The target is a type II toxin-antitoxin system toxin of the PemK/MazF family, from Actinomycetota: MIRAGSVVWVDLGAPAGTEQGGRRPGLVISSADHLDVTRLVTVLPCTTRDRGWPNHVALRGAGTPVPTLAMTEQPRTISRERIRGVIGDVSPECMADVMAWVSRWLAGPATRRF

The starting design is a 92-residue minibinder: ESEESIKARLRFEDFLEKLKEKGLSYKEAVKKIYKYYENNFLKGKSKEARDYIEHLYDSLKEDAEDDDEEAKADLYLRARLFTRTFFYLFAR

A model of the two together, with the target as the first chain:
């Protein structure tokens, strides 16, 4: 089953570019609670382009067929029905690095009153 | 984060709120956001900063589901997040 840290094939919409059926790797960042109480999943889409940006974190431990990076600035919440398969799981150390970036983007300091 | 960076982020957020009120299509809104980046964020910036902005623009274009109101709402939230990542990585 999938869990936080799972690398999966996901269908993120209509086909675009060279991907067959619009499929691309995604890193699951949903908590166990989110997965338990919804039929959704939050993933980070992944890319094979290493542009040297530190917020694109290389996946370690998942056994992806080519070097792959999670784009931590692009979380997507989708129906779990869009998962097409499981590739593997990243190491706990990799997941910690990923989640540090995700938390920076989503939690951030409260510098504005809402 | 510098005072000038904070002001630039706030001006962008105000721009986004005004843009939302115009009721543009997804594609039209993405073009206006890119034009704003070009005019306001890229002058005097490194090639790496320009490449990052281009990456963000390409990412917004990939989600062009033009007739979906949820996709348009997501556009403005993603643009705000993307701009925060730009300032974190490249602002002085």
């Amino acid at each position: 089953m999938i869990r936080a840290g799972s690398v999966v094939w996901v269908d993120l919409g209509a086909p675009a570019g060279t991907e067959q059926g619009g499929r691309r790797p995604g890193l699951v960042i949903s908590s166990a609670d989110h997965l338990d109480v919804t039929r959704l999943v939050t993933v980070l889409p992944c890319t094979t382009r290493d542009r040297g940006w530190p917020n694109h974190v290389a996946l370690r431990g998942a056994g992806t067929p080519v070097p792959t990076l999670a784009m931590t600035e692009q979380p997507r919440t989708i129906s779990r029905e869009r998962i097409r398969g499981v590739i593997g799981d990243v190491s706990p150390e990799c997941m910690a690095d990923v989640m540090a970036w995700v938390s920076r983007w989503l939690a951030g300091p409260a510098t504005r009153r809402f | 984060e510098s005072e000038e960076s904070i002001k630039a982020r706030l001006r962008f957020e105000d721009f986004l709120e005004k843009l939302k009120e115009k009721g543009l299509s997804y594609k039209e809104a993405v073009k206006k956001i890119y034009k704003y980046y070009e005019n306001n964020f890229l002058k005097g910036k490194s090639k790496e900063a320009r490449d990052y902005i281009e990456h963000l623009y390409d990412s917004l274009k990939e989600d062009a589901e033009d007739d979906d109101e949820e996709a348009k709402a997501d556009l403005y939230l993603r643009a705000r997040l993307f701009t925060r990542t730009f300032f974190y990585l490249f602002a002085r």

The site combines target loops carrying W53, P54, N55, E73, Q74 and P75, a basic patch formed by strand residues R24 and R76, and a helix presenting W101 and W105. Binder helix 3 runs from W53 past Q74 toward the arginines, while helix 4 reaches from Q74 to W101 and W105. All structures and binding effects here are computed predictions, not experimental measurements. Each mutant is made from the best binder so far, the template, and compared with it.

The first mutation is T to A at position 85, where the helix 4 threonine rests against target E73 and W105. Predicted affinity increases, and this mutant becomes the template. Alanine keeps both contacts, and the surrounding hydrogen bonds rearrange: binder E48 and Y52 gain bonds to target W53 and E73, while binder H55 and Y88 lose theirs to E73 and R104. A smaller, helix-favoring residue may let the helices settle more comfortably.

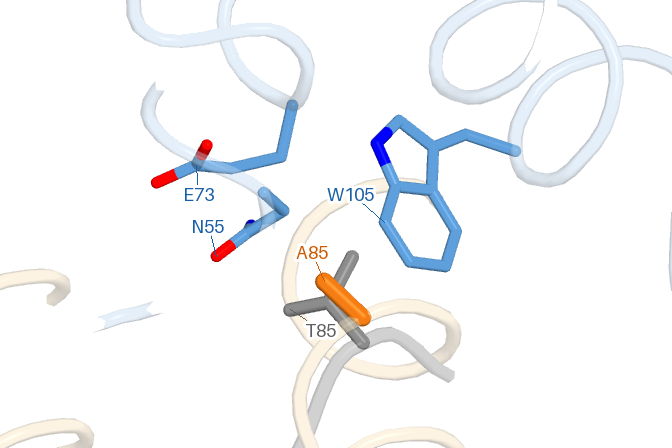
T to A at position 85 near target N55, E73 and W105, with the old side chain gray, the new one orange and target residues blue. Throughout, dashed lines are the polar contacts of just the one model drawn; the text follows the consensus of the predictions, so the two can differ.

Next comes L to I at position 89, whose leucine touches target P54. The mutant is inferior by the score. Isoleucine reaches both P54 and N55, but binder Y52 loses its hydrogen bond to target E73. Branching close to the backbone may disturb the neighboring polar contacts.

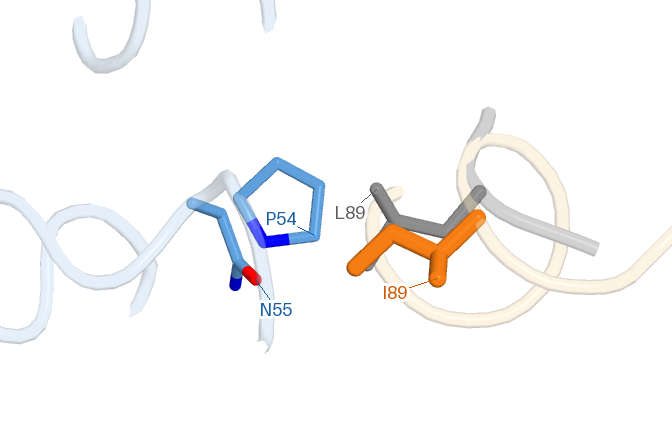
L to I at position 89, beside target P54 and N55.

Two mutations follow together, E to K at position 4 and E to G at position 65. The first glutamate has no lasting target contact, and the second lies against target A14 and A16. Predicted affinity is essentially unchanged, and the template stays. Glycine gives up the contacts at 65, which suggests that they contribute little.

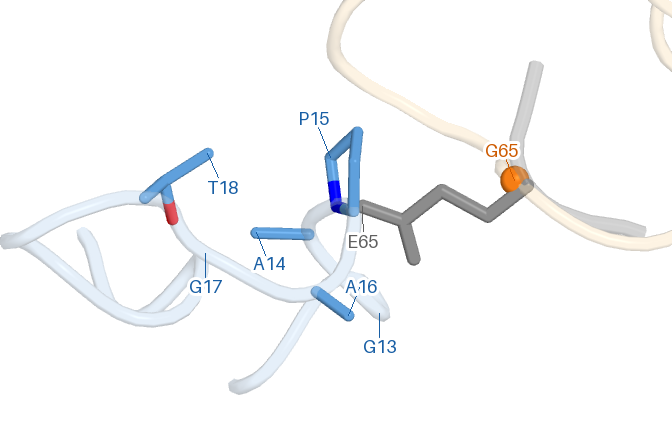
E to G at position 65, by the target segment from G13 to T18.

E to Q at position 1 is paired with R to Y at position 78. Binder E1 only grazes target P109, whereas R78 hydrogen-bonds to target Q74 and lies against R76 despite their shared positive charge. Predicted affinity decreases sharply, and no reliable bound arrangement emerges. Losing the arginine is the likelier cause, although the pair does not isolate it.

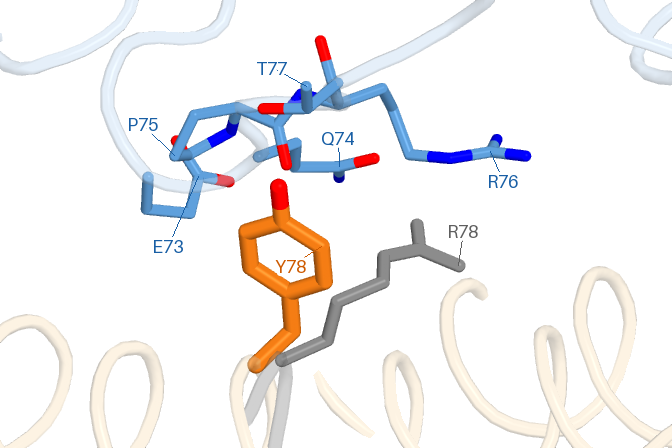
R to Y at position 78, overlaid on the earlier pose near target Q74, P75 and R76.

Another mutant combines S to T at position 59, D to E at position 63 and E to D at position 65. In the template, S59 hydrogen-bonds to target Q74, D63 forms a salt bridge with target R76, and E65 touches target A14 and A16. The mutant is superior by the score, and all three mutations enter the template. Binder E63 keeps the salt bridge and adds packing against target L12 and a backbone-to-backbone hydrogen bond with G13. Binder T59 loses the serine's bond, and D65 retains only target A14. Glutamate's longer reach may explain the gain, but the credit belongs to the combination.

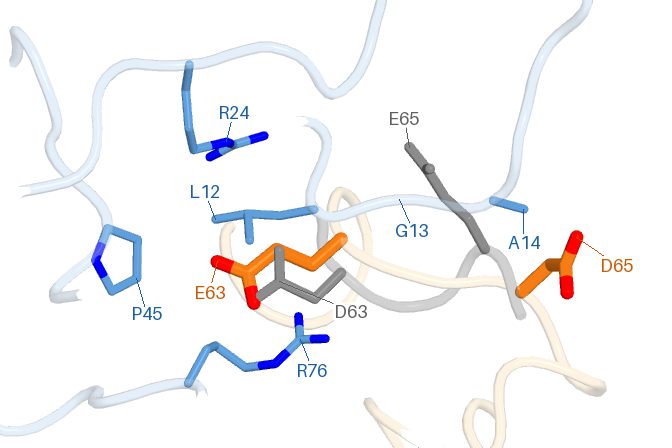
D to E at position 63 and E to D at position 65 near target L12, G13, A14 and R76, with the old binder overlaid on the new pose.

E to F at position 63 replaces the glutamate that now engages target L12, G13 and R76. The mutant is far inferior by the score. Phenylalanine nestles against target L12, R24 and P45, and a backbone hydrogen bond links it to R76, but the salt bridge and the G13 bond are gone. Hydrophobic packing apparently cannot make up for them.

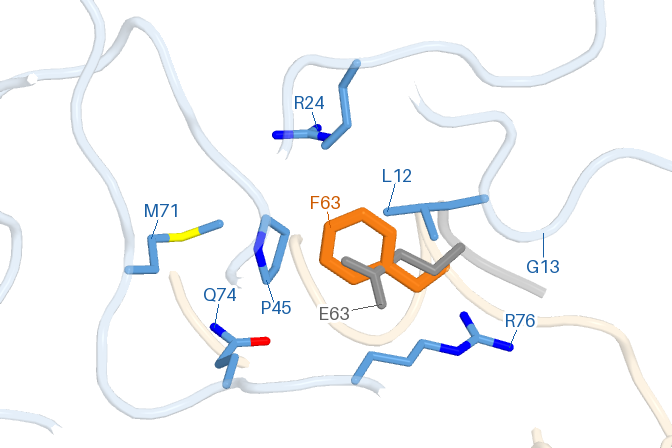
E to F at position 63, among target L12, R24, P45 and R76.

E to L at position 63 puts an aliphatic side chain in place of the same glutamate. Predicted affinity decreases greatly. Leucine scarcely reaches target R76, and binder D74 loses its bond to the backbone of target T77, as it does with phenylalanine. Both results suggest that this basic patch needs an acidic partner.

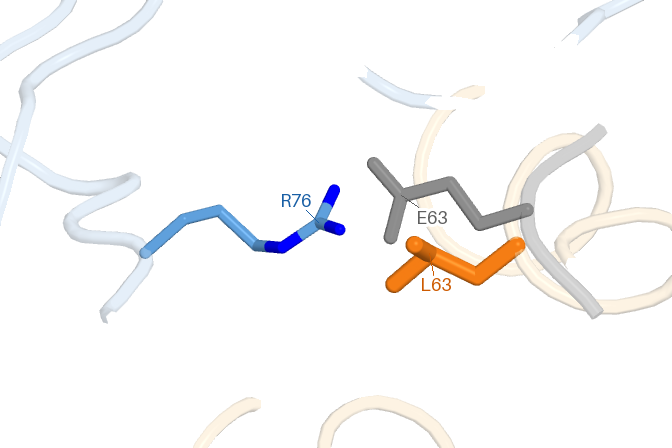
E to L at position 63 near target R76, with the old binder overlaid on the new pose.

R to T at position 78 shortens a residue that lies along target Q74, P75 and R76 and hydrogen-bonds to Q74, including its backbone. Predicted affinity decreases steeply. The binder cannot be placed with confidence, so there are no new contacts to interpret. Threonine is probably too short to reproduce arginine's bonding.

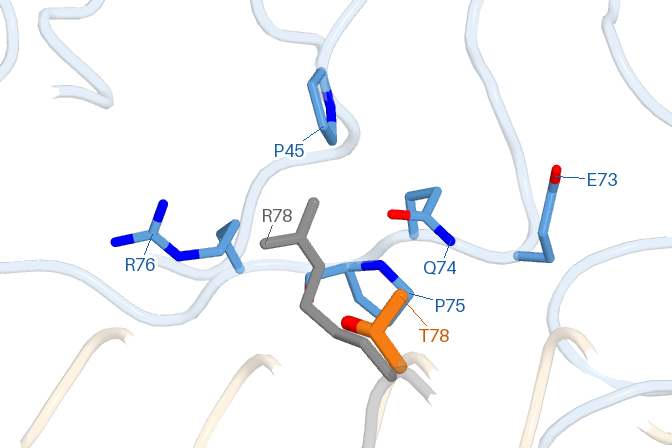
R to T at position 78, overlaid on the earlier pose by target Q74, P75 and R76.

On helix 3, Y to T at position 52 replaces a tyrosine that packs against target W53 and hydrogen-bonds to N55 and E73. This mutant is far inferior by the score, and its placement is uncertain. Tyrosine offers a broad ring with a hydroxyl at its tip, and threonine likely supplies neither the surface nor the reach.

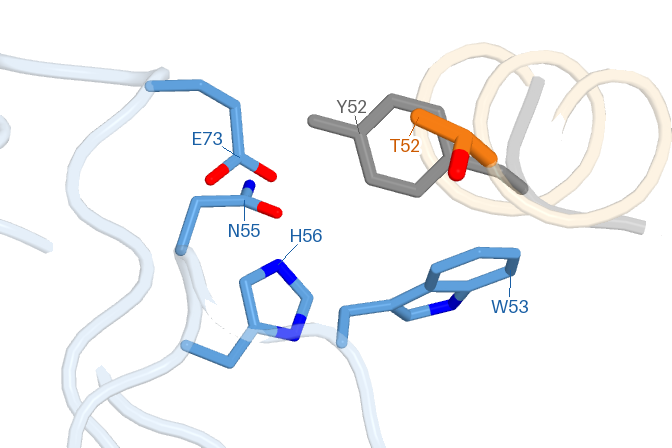
Y to T at position 52, with target W53, N55, H56 and E73.

D to E at position 58 is combined with R to T at position 78. The aspartate has no stable partner on the target, while the arginine holds target Q74. Predicted affinity decreases markedly. In this model threonine touches Q74 without a hydrogen bond, and binder E62 loses its salt bridge to target R24. The mutation at 78, already damaging alone, is probably explanation enough.

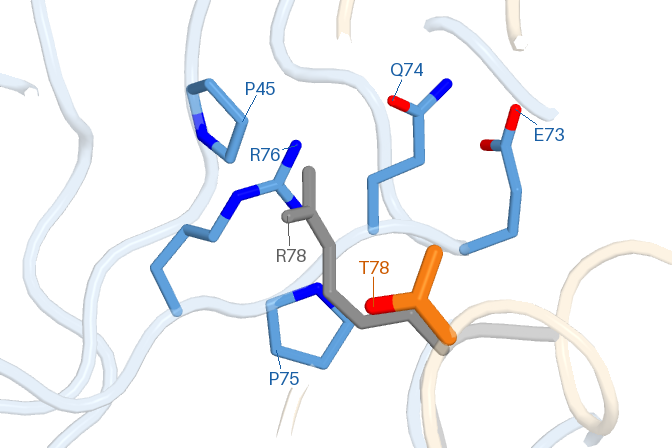
R to T at position 78, near target E73, Q74, P75 and R76.

The next mutant carries Y to M at position 52 and L to H at position 89. The tyrosine engages target W53, N55 and E73, and the leucine covers target P54. The mutant is far inferior by the score and has no dependable pose. Methionine lacks the hydroxyl, and histidine brings polarity to a nonpolar contact, so either could be responsible.

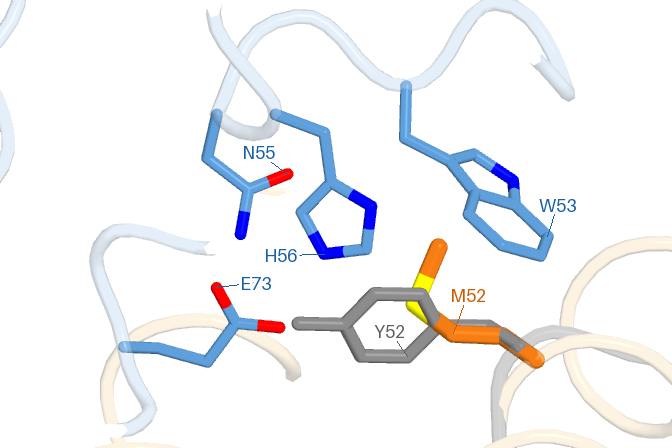
Y to M at position 52, overlaid on the earlier pose beside target W53, N55 and E73.

R to Y at position 78 comes with A to G at position 85, altering the arginine bonded to target Q74 and the alanine against target E73 and W105. Predicted affinity decreases sharply, with no trustworthy model of the complex. Glycine may loosen helix 4, but its effect cannot be separated from the loss of binder R78.

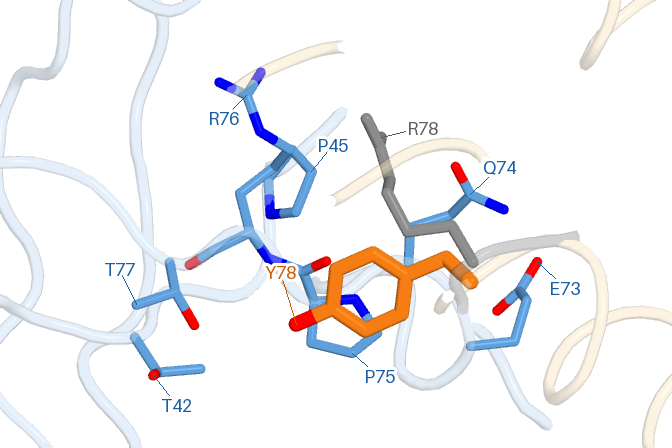
R to Y at position 78, overlaid on the earlier pose along target E73 through T77.

Y to F at position 52, E to Q at position 63 and R to Y at position 84 span the interface. Binder Y52 bonds to target N55 and E73, E63 pairs with target R76, and R84 rests on target W105 and bonds to its backbone. The mutant is far inferior by the score, and its binding mode is unresolved. Each mutation removes a bonding group or charge, so any of them may contribute.

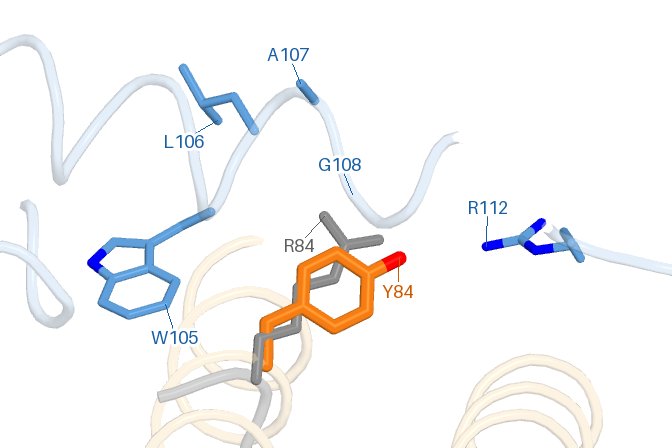
R to Y at position 84, near target W105, L106, A107 and G108.

Another set is D to E at position 51, E to A at position 63 and F to L at position 82. Beforehand, the aspartate brushes target W53, the glutamate engages L12, G13 and R76, and the phenylalanine touches E73. Predicted affinity decreases greatly, and the binder shifts on the target. Binder E51 makes only glancing contacts, L82 meets target E73 and Q74, and A63 has no steady partner. Binder Y52 also loses its hydrogen bonds. Removing E63 is a plausible cause, given the single mutants there.

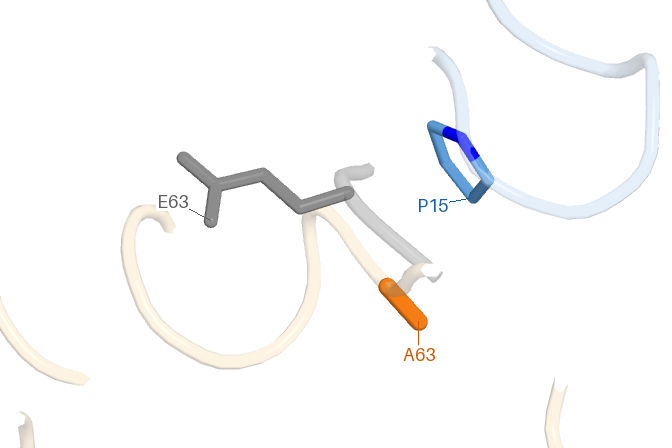
E to A at position 63 near target P15, with the old binder overlaid on the new pose.

E to Q at position 48 neutralizes a glutamate that packs against target W53 and hydrogen-bonds to it. The mutant is far inferior by the score. Glutamine only skims target R51 and W53, and more distant packing is lost too. A carboxylate may accept the tryptophan's hydrogen bond better and suit the nearby positive charge, which similar shape alone cannot provide.

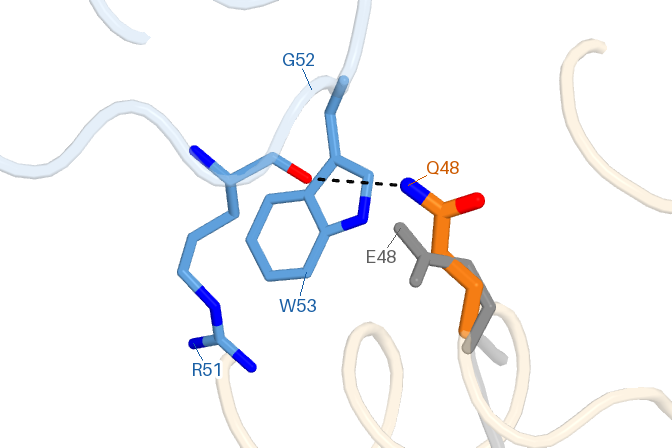
E to Q at position 48, beside target R51, G52 and W53.

L to F at position 56 accompanies F to T at position 82. The leucine touches target Q74, and the phenylalanine touches target E73. Predicted affinity increases, and the pair joins the template. Binder F56 maintains the packing against Q74 and T82 adds a hydrogen bond to it, although binder R78 loses its bond to that residue's backbone. Moving bulk from helix 4 to helix 3 may fit the glutamine better, but neither mutation is tested alone.

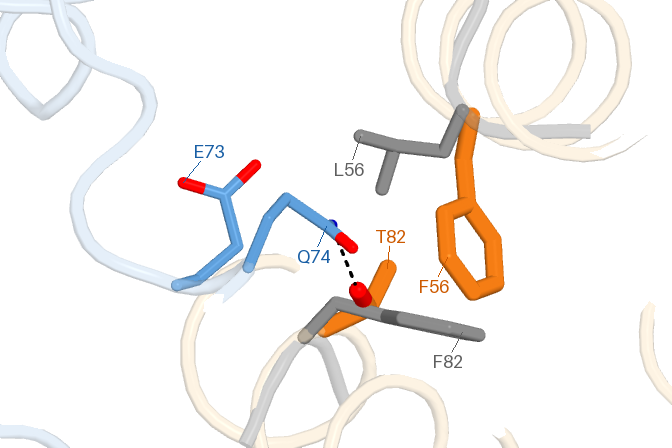
F to T at position 82 and L to F at position 56, with target E73 and Q74.

E to M at position 1, H to F at position 55 and R to A at position 78 are made together. Binder E1 has no lasting contact with the target, the histidine lies against target T47, R49 and W53, and the arginine hydrogen-bonds to target Q74 while resting against it and R76. Predicted affinity decreases sharply, and the binder's placement is too uncertain to assign new contacts. Alanine cannot supply the arginine's side-chain hydrogen bond, and every earlier mutant lacking binder R78 also fares badly. That loss is a likely cause, though the mutation at 55 may contribute as well.

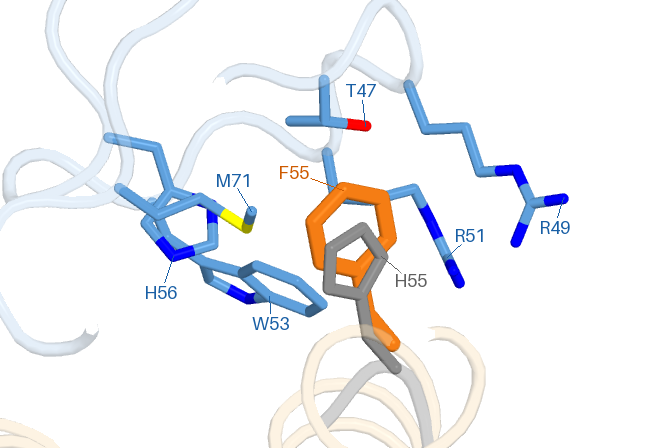
H to F at position 55, overlaid on the earlier pose near target T47, R49 and W53.

D to N at position 74 changes a binder aspartate that packs against target R76, forms a salt bridge with it and bonds to the backbone of target T77. The mutant is inferior by the score. Asparagine preserves the packing and the backbone bond but loses the salt bridge, which points to the charge as the useful feature.

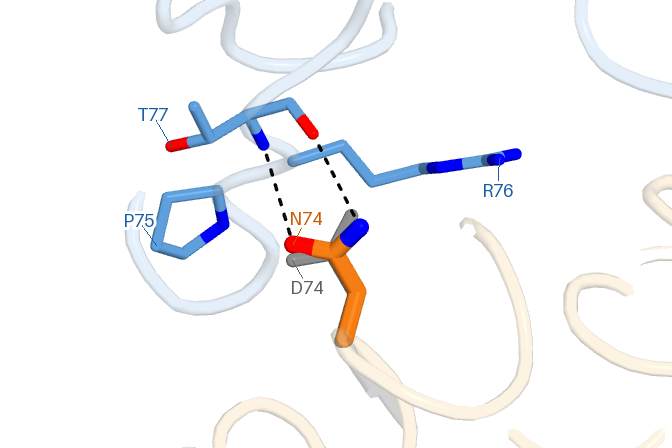
D to N at position 74, by target P75, R76 and T77.

The best design overall differs from the start in having F56, T59, E63, D65, T82 and A85. It is far superior to the start by the score, and its interface is modelled with confidence. Its sequence is: ESEESIKARLRFEDFLEKLKEKGLSYKEAVKKIYKYYENNFLKGKSKEARDYIEHFYDTLKEEADDDDEEAKADLYLRARLTTRAFFYLFAR

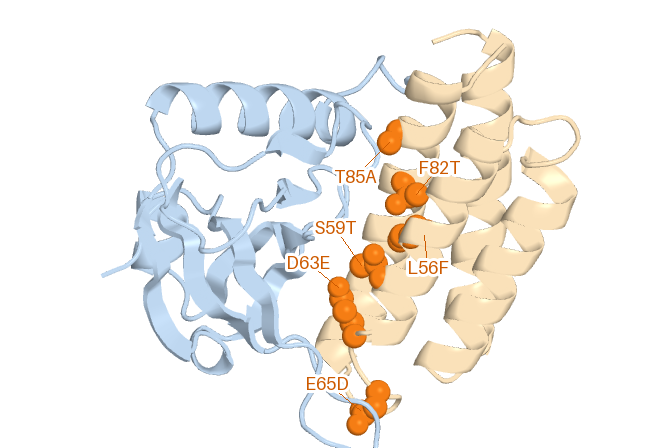
The whole final complex, with the target pale blue, the binder pale orange and side chains that differ from the start as orange spheres.

Against this target, the predictions favor acidic side chains facing the arginines. The clearest cases are binder E63 and D74, both paired with target R76. Binder D51 also pairs with target R51, E62 with R24, and D68 and E70 with R82, though these are not tested individually. Around target W53, the predictions favor a carboxylate at binder position 48 and a tyrosine at 52 that can reach target N55 and E73.

Target Q74 is best served in these models by a long hydrogen-bond donor, arginine, at binder position 78, together with the combination of an aromatic ring at 56 and a small hydroxyl residue at 82. Further along helix 4, alanine is preferred to threonine at 85 and leucine to isoleucine at 89, while binder L81, R84 and Y88 cover target W105. The predictions argue against removing the charge at 48, 63 or 74, shortening Y52, replacing R78, or trading the salt bridge at 63 for hydrophobic contact.